# Side-chain preferences of a minibinder against an RNase P protein

An exposed tyrosine on a β-strand, with arginines and lysines nearby, marks the site studied on the ribonuclease P protein component from Chloroflexota. The binder was an 88-residue helical miniprotein. All structures and outcomes came from prediction, with no laboratory assay behind them.

Target sequence: MYKTIKKTVEFKSVHSLNYGYSSRYMRVKIKNNSQISTRVGYSISKKIGTAVTRNLVKRRLKNIIGDFKLKPGWDIVVVARVGIRDTSYDELVEDLKRICSKLDLFQ

Starting binder: MPSLSSLSPLDQFKWNVAEQADAVEDEIYEARQRAKRGGGAARRALRRLKREHRAGLMRFFEERKSQLASEADEREALEFVEEQRRFL

The two are predicted to dock like this:
């Protein structure tokens, strides 16, 4: 389980770089950090749904990514897109695998 | 370290379209909330905004399709844009 990015300044730092990859379900932004641990932030806006729905989406993303073996030293922000509500857990797993592979994030 | 410039032209296109679509979706969400509380003028404004943004995403594709590497990439880029437009 990766540490969660919670501070606003850290989120803005990753967002400003425009580095990442986009799918129908999410945009993933990354930044090399000066630390040895990889951290993950989740940006799930109100357009995604109710608070219950947004918490479910966040929990699914955290569970999937927590099982991945990712390279150390990255700040990763996952931005949910509206299409994420209509997808299955298995499709999210495959989408995140594709994205992390495209971004060369796997160990 | 990965960067946007190291991605294929198609993947760069998808990144840029998704970023624009996300901003548009946020604006439409706010307009939809106003339309729920407002009268006919707010509902008409919402319909106009959706129409304008759907057209805008298509213009974004048309302006940039020549930068894609192949006709297959153009087809995939168009499909991606149409998916974004359906969510508006």

Initially, binder helix 1 ran from that tyrosine, the target's Tyr21, to its Lys47, with the N-terminal loop and helix 3 making flanking contacts. Each variant made two swaps in the binder and was compared with the working design, the best so far.

## The chain ends and the lysine patch

The first variant combined Met1→Phe and Glu25→Lys. Met1 had grazed the target's Tyr19 and Asn32, while Glu25 formed a salt bridge with its Lys47. Predicted binding weakened, and no reliable pose emerged. Repulsion between the lysines may have contributed.

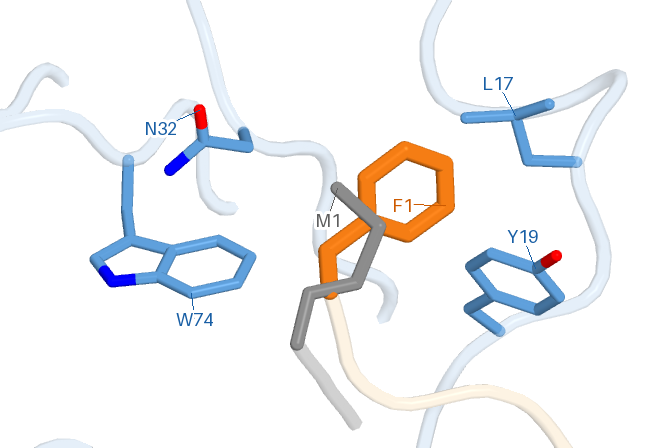
Met1→Phe laid onto the earlier pose near target Tyr19, Asn32 and Trp74, with the old side chain gray, the new one orange and target residues blue. The close-ups each come from a single predicted structure, whose polar contacts are dashed; the text follows the consensus of the predictions, so the two can differ.

Gln84→Glu and Phe87→Tyr replaced a hydrogen bond donor or acceptor facing the target's Arg81 and a ring resting on its Gly83. The computed result was parity, and neither swap was kept. Glu84 formed a salt bridge with Arg81, and Tyr87 touched the target's Arg24, Val82 and Gly83. Binder Asp22 lost its own bridge to Arg81, perhaps cancelling any benefit.

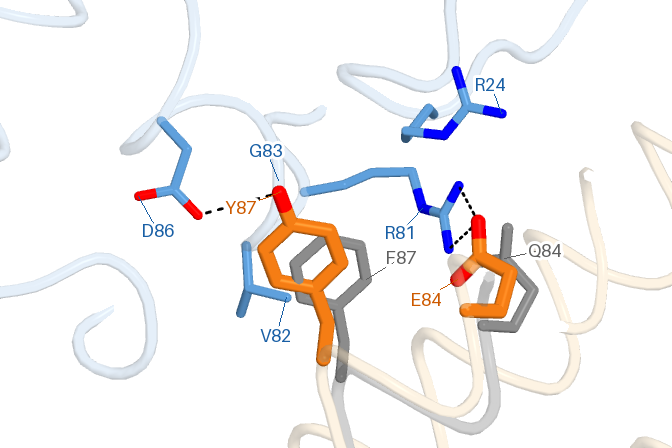
Phe87→Tyr and Gln84→Glu beside target Arg24, Arg81, Val82 and Gly83.

Glu25→Leu and Phe80→His altered the partners of the target's Lys47 and Ser23, respectively. This variant was predicted to bind less avidly. Its placement was uncertain, so contacts could not explain the loss.

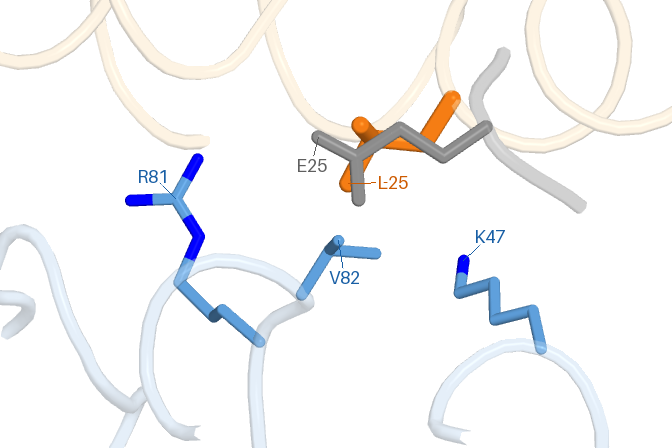
Glu25→Leu beside target Lys47, Arg81 and Val82.

Ser3→Thr changed a residue without a steady contact, and Gln84→Phe one hydrogen-bonded to the target's Arg81. Modelled affinity came out behind, with no dependable pose. A phenyl ring cannot replace that hydrogen bond, which may have mattered.

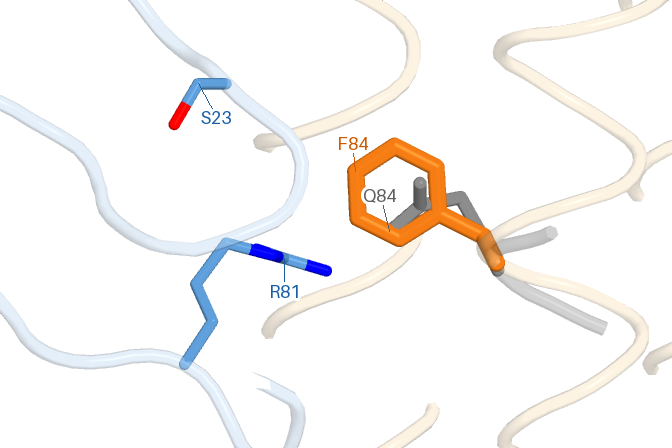
Gln84→Phe near target Ser23 and Arg81.

Pro2→Arg was paired with Glu83→Asp. The proline had rested on the target's Trp74, and the glutamate had scarcely reached its Arg24. Here predicted binding rose, and both swaps entered the working design. Arg2 lay against the target's Tyr19, while Asp83 formed a salt bridge with Arg24, suggesting that the shorter acid placed its charge better.

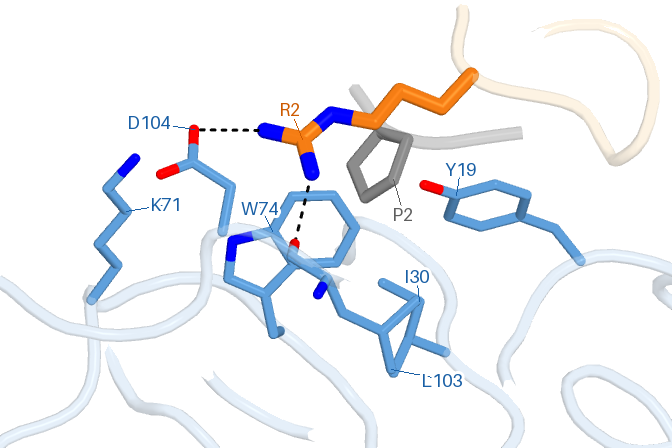
Pro2→Arg among target Tyr19, Trp74, Leu103 and Asp104.

## Helix 1 and the arginine patch

Lys14→Gly and Trp15→Thr came next. Lys14 had only brushed the target's Tyr21 and Ser22, whereas Trp15 covered its Asn18, Gly20, Tyr21 and Lys29. Predicted binding was greatly weakened, and no pose was well defined. Threonine probably could not fill the indole's place, and glycine may have loosened the helix.

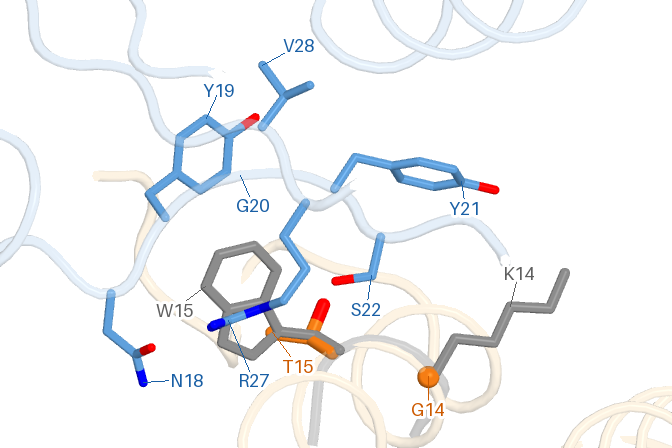
Trp15→Thr and Lys14→Gly laid onto the earlier pose near target Asn18, Gly20, Tyr21 and Ser22.

Asp11→Tyr and Glu25→His replaced two acids. Asp11 had bonded to the target's Tyr21 and Lys102, and Glu25 had contacted its Lys47 and Val82. The computed result was a large loss, without a trustworthy pose. Giving up both salt bridges for bulky rings plausibly suited this basic surface poorly.

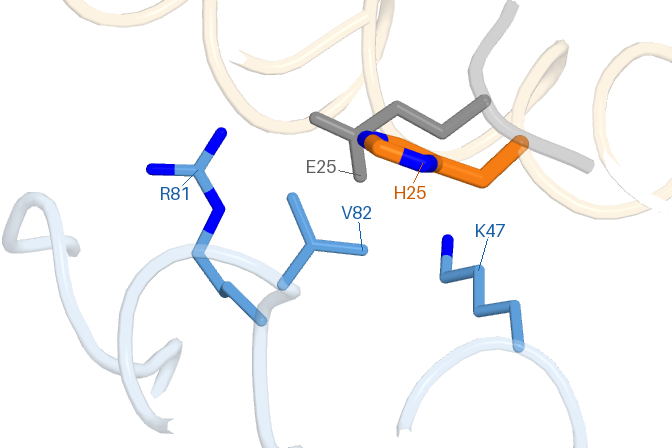
Glu25→His laid onto the earlier pose near target Lys47, Arg81 and Val82.

Arg47→Glu changed a helix 2 residue with no steady contact, while Gln84→Asp revisited the hydrogen bond to the target's Arg81. The variant was expected to bind more avidly and became the working design. Asp84 formed a salt bridge with Arg81, and binder Asp22 exchanged that arginine for the target's Lys47. Binder Glu47 made no steady contact, but the added negative charge may have helped at a distance.

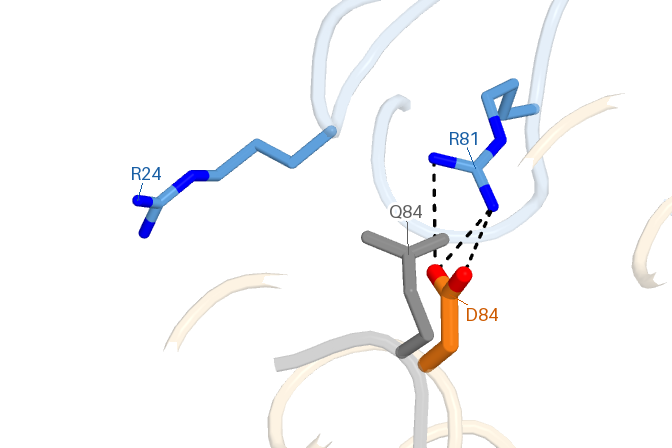
Gln84→Asp beside target Arg24 and Arg81.

Leu7→Met accompanied Asp22→Asn. Leu7 had skimmed the target's Tyr19 and Gly20, and Asp22 had formed salt bridges with its Arg27 and Lys47. Modelled affinity came out behind. The binder shifted, bringing Met7 to the target's Arg24 and Asn22 to its Tyr21 and Ser22. The lost charge may have helped hold the original register.

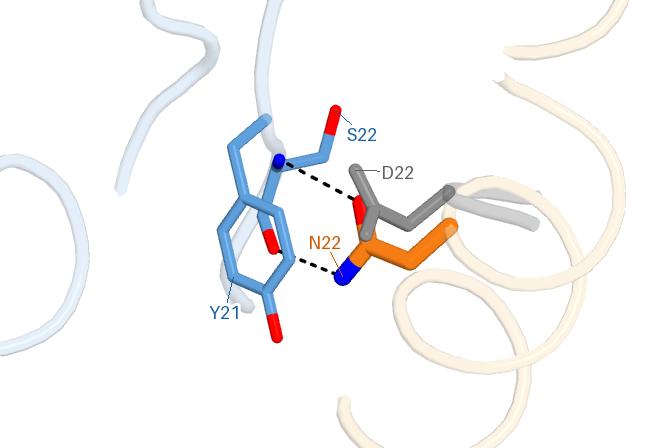
Asp22→Asn near target Tyr21 and Ser22, with the old binder laid onto the new pose.

Lys14→His and Ala18→Leu changed a marginal contact with the target's Tyr21 and Ser22 and a methyl group tucked against its Arg27 and Arg81. Here predicted binding fell sharply. No convincing pose was found, though crowding of the arginines by leucine was a possible cause.

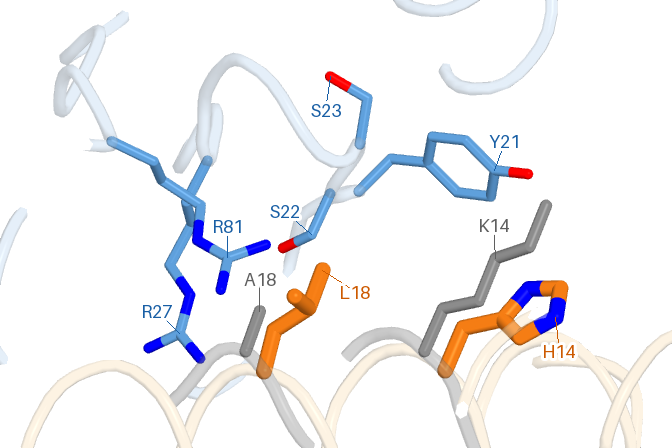
Ala18→Leu and Lys14→His near target Tyr21, Ser22, Arg27 and Arg81.

Lys14→Arg altered the same marginal contact, and Glu19→Asp shortened an acid lying against the target's Arg27. Predicted binding improved, and both were retained. Arg14 remained peripheral, but Asp19 took over the salt bridge to Arg27 from binder Asp22, and binder Trp15 also reached that arginine. Aspartate may have fitted the spacing better.

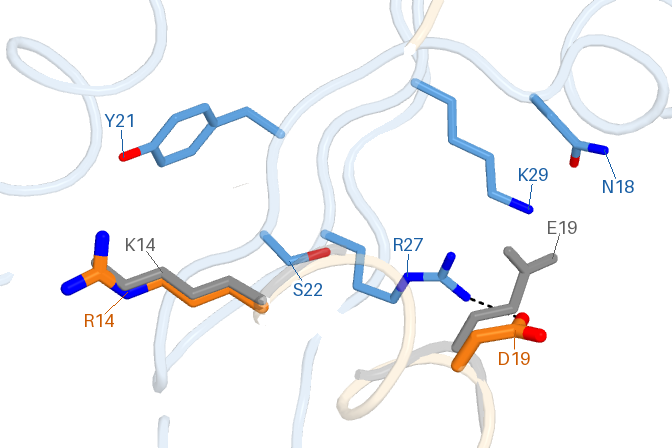
Glu19→Asp and Lys14→Arg near target Tyr21, Ser22 and Arg27.

## The N-terminal loop and neighbouring positions

Ser3→Tyr and Phe80→Tyr changed a faint contact with the target's Tyr19 and a ring against its Ser23 and Arg24. The computed result was a large loss. Tyr3 stayed marginal, and Tyr80 hydrogen-bonded to the target's Arg81 and Ser23 backbone. However, binder Arg2 lost the target's Trp74 and Leu103, so a disturbed loop may have outweighed the new bonds.

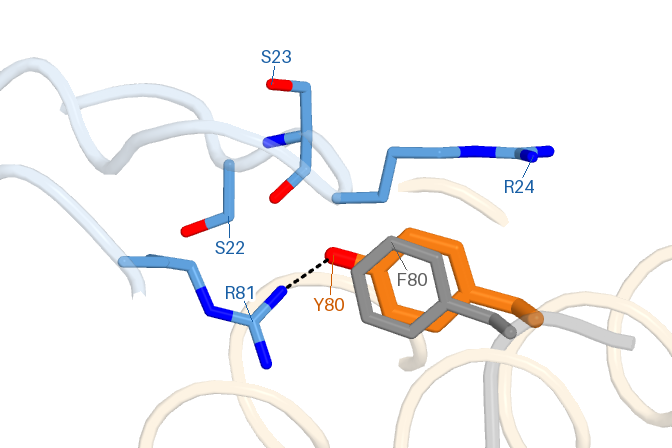
Phe80→Tyr beside target Ser23, Arg24 and Arg81.

Ser3→Trp and Arg14→Gln replaced residues that lightly touched the target, the former at Tyr19 and the latter at Tyr21 and Ser22. This variant was predicted to bind much less avidly. Gln14 remained peripheral, while Trp3 spread over the target's Asn18, Tyr19 and Gly20. Binder Arg2 lost its hold on the target's Tyr19, Trp74 and Leu103, suggesting that the ring displaced a more useful neighbour.

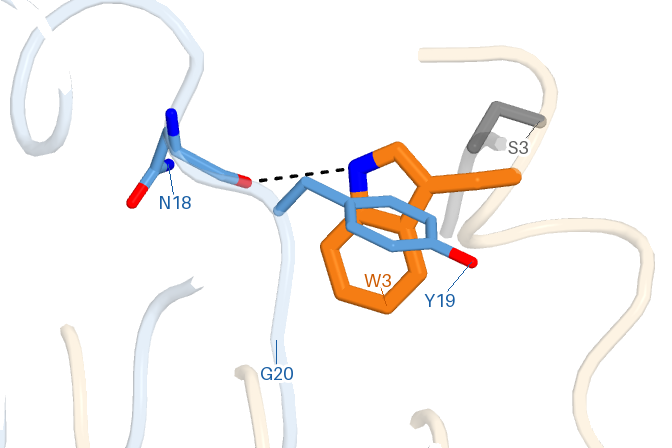
Ser3→Trp beside target Asn18, Tyr19 and Gly20.

Arg2→Tyr was combined with Leu7→Tyr. Arg2 had lain against the target's Tyr19 and Trp74, bonding to its Leu103 backbone and Asp104, while Leu7 grazed its Tyr19 and Gly20. Modelled affinity came out far behind. Tyr2 bonded to the target's backbone from Lys102 to Asp104, and Tyr7 to its Gly20. These bonds apparently could not compensate for losing the Asp104 salt bridge and binder Leu4's packing on the target's Asn18 and Tyr19.

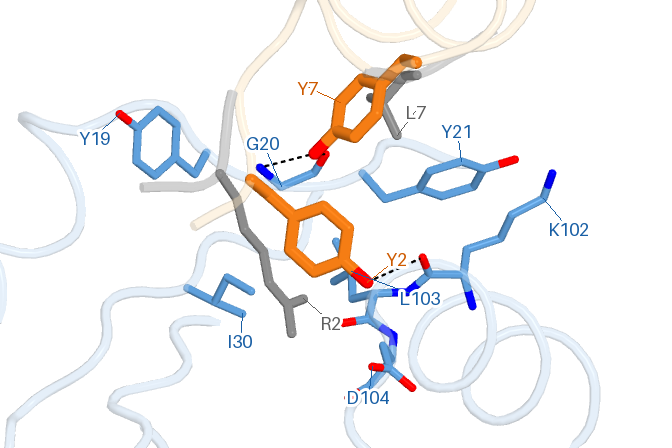
Arg2→Tyr and Leu7→Tyr near target Tyr19, Gly20, Lys102, Leu103 and Asp104.

Arg2→Glu and Asp19→Glu changed the salt-bridge partners of the target's Asp104 and Arg27, respectively. Here predicted binding dropped. Glu2 kept only the target's Tyr19, and Glu19 touched Arg27 without bridging to it. An acid facing Asp104 was probably unfavorable, even on a largely basic target.

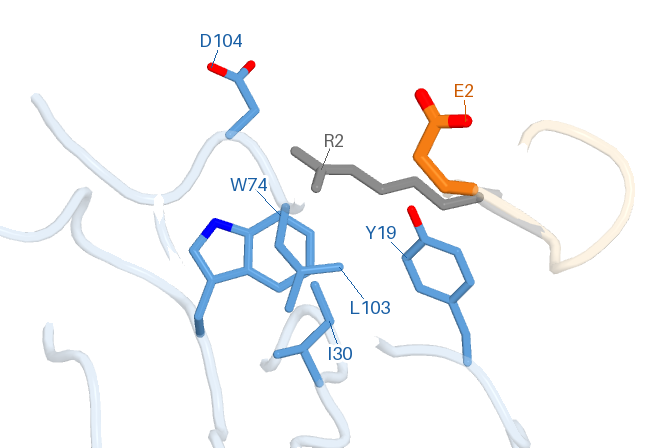
Arg2→Glu near target Tyr19, Trp74 and Asp104.

## The faces of helices 1 and 3

Trp15→Gln and Ala18→Trp moved the indole along helix 1. Trp15 had covered the target from Asn18 to Tyr21, plus Arg27 and Lys29, while Ala18 sat against its Arg27 and Arg81. Predicted binding was severely weakened. The binder shifted, with Gln15 on the target's Tyr21 and Ser22 and Trp18 on its Ser22 to Arg24 and Arg81. The original pose seemed to depend on a large side chain at 15, a small one at 18, or both.

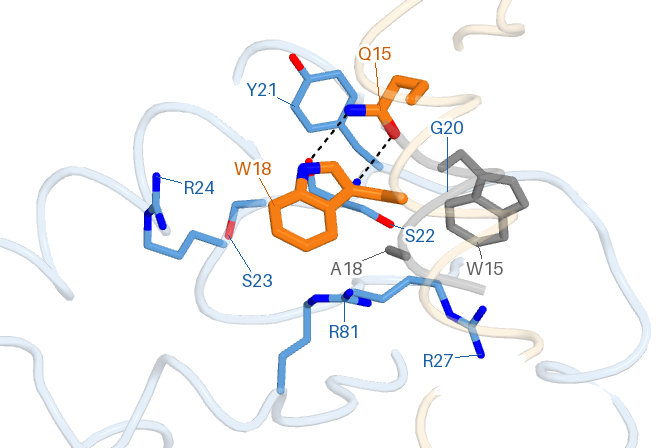
Trp15→Gln and Ala18→Trp near target Tyr21, Ser22, Ser23, Arg24 and Arg81.

Glu25→Gln was paired with Phe87→Tyr. Glu25 had bridged to the target's Lys47 and touched its Val82, and Phe87 had rested on its Val82 and Gly83. The computed result was a large gain, and both swaps were kept. Gln25 preserved the packing without the charge, Tyr87 added a hydrogen bond to the target's Asp86, and binder Asp22 moved its salt bridge from Lys47 to the target's Arg81. Tyr87 had earlier given parity alongside Glu84, without the Asp86 bond, so any benefit from it probably depended on context.

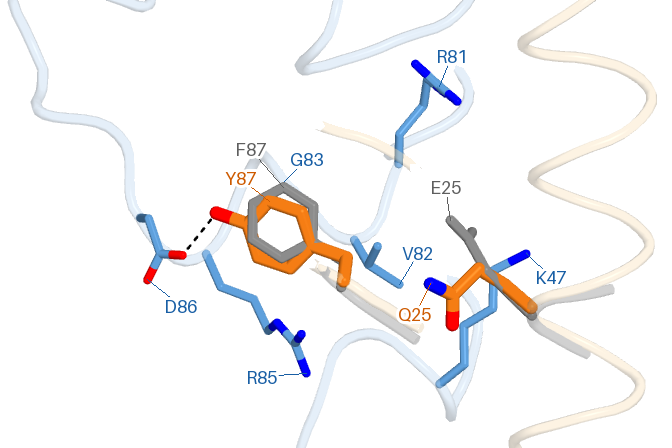
Phe87→Tyr and Glu25→Gln near target Lys47, Arg81, Val82, Gly83 and Asp86.

## What the target favors

That variant was the best overall, with a confidently modelled interface and predicted binding far above that of the starting binder.

Final binder: MRSLSSLSPLDQFRWNVADQADAVQDEIYEARQRAKRGGGAARRALERLKREHRAGLMRFFEERKSQLASEADEREALEFVEDDRRYL

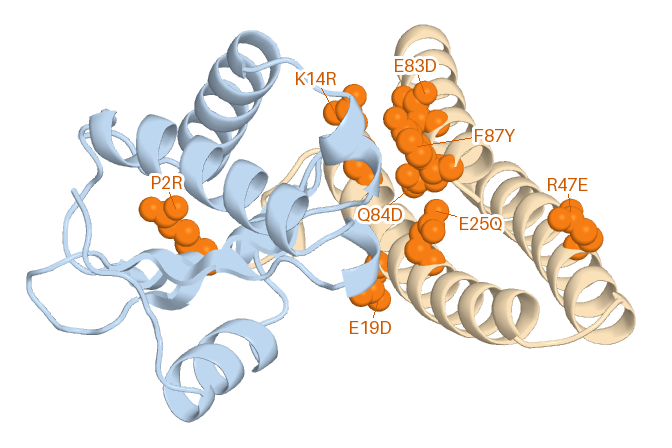
The final complex, with the target pale blue, the binder pale orange and side chains differing from the start shown as orange spheres.

Because all swaps were paired, individual preferences remained inferences. On helix 1, the predictions favored Trp15 across the target's strand surface and a small Ala18 against its arginines. Aspartates at binder positions 11, 19, 22 and 26 met the target's Lys102, Arg27, Arg81 and Lys47, respectively. Position 25 did not need a charge, as glutamine packed well there, and binder Tyr29 lay against the target's Lys46 and Lys47.

On helix 3, they favored short acids at 83 and 84 for the target's Arg24 and Arg81, Phe80 against its Ser23, and Tyr87 reaching its Asp86. In the loop, they favored Arg2 toward the target's Asp104, with binder Leu4 on the target's Asn18 and Tyr19.

The predictions argued against shrinking binder position 15, enlarging 3 or 18, removing the charge at 2, 11 or 22, and placing lysine, leucine or histidine at 25. New aromatic contacts were best avoided wherever they came at the expense of the loop's existing hold on the target.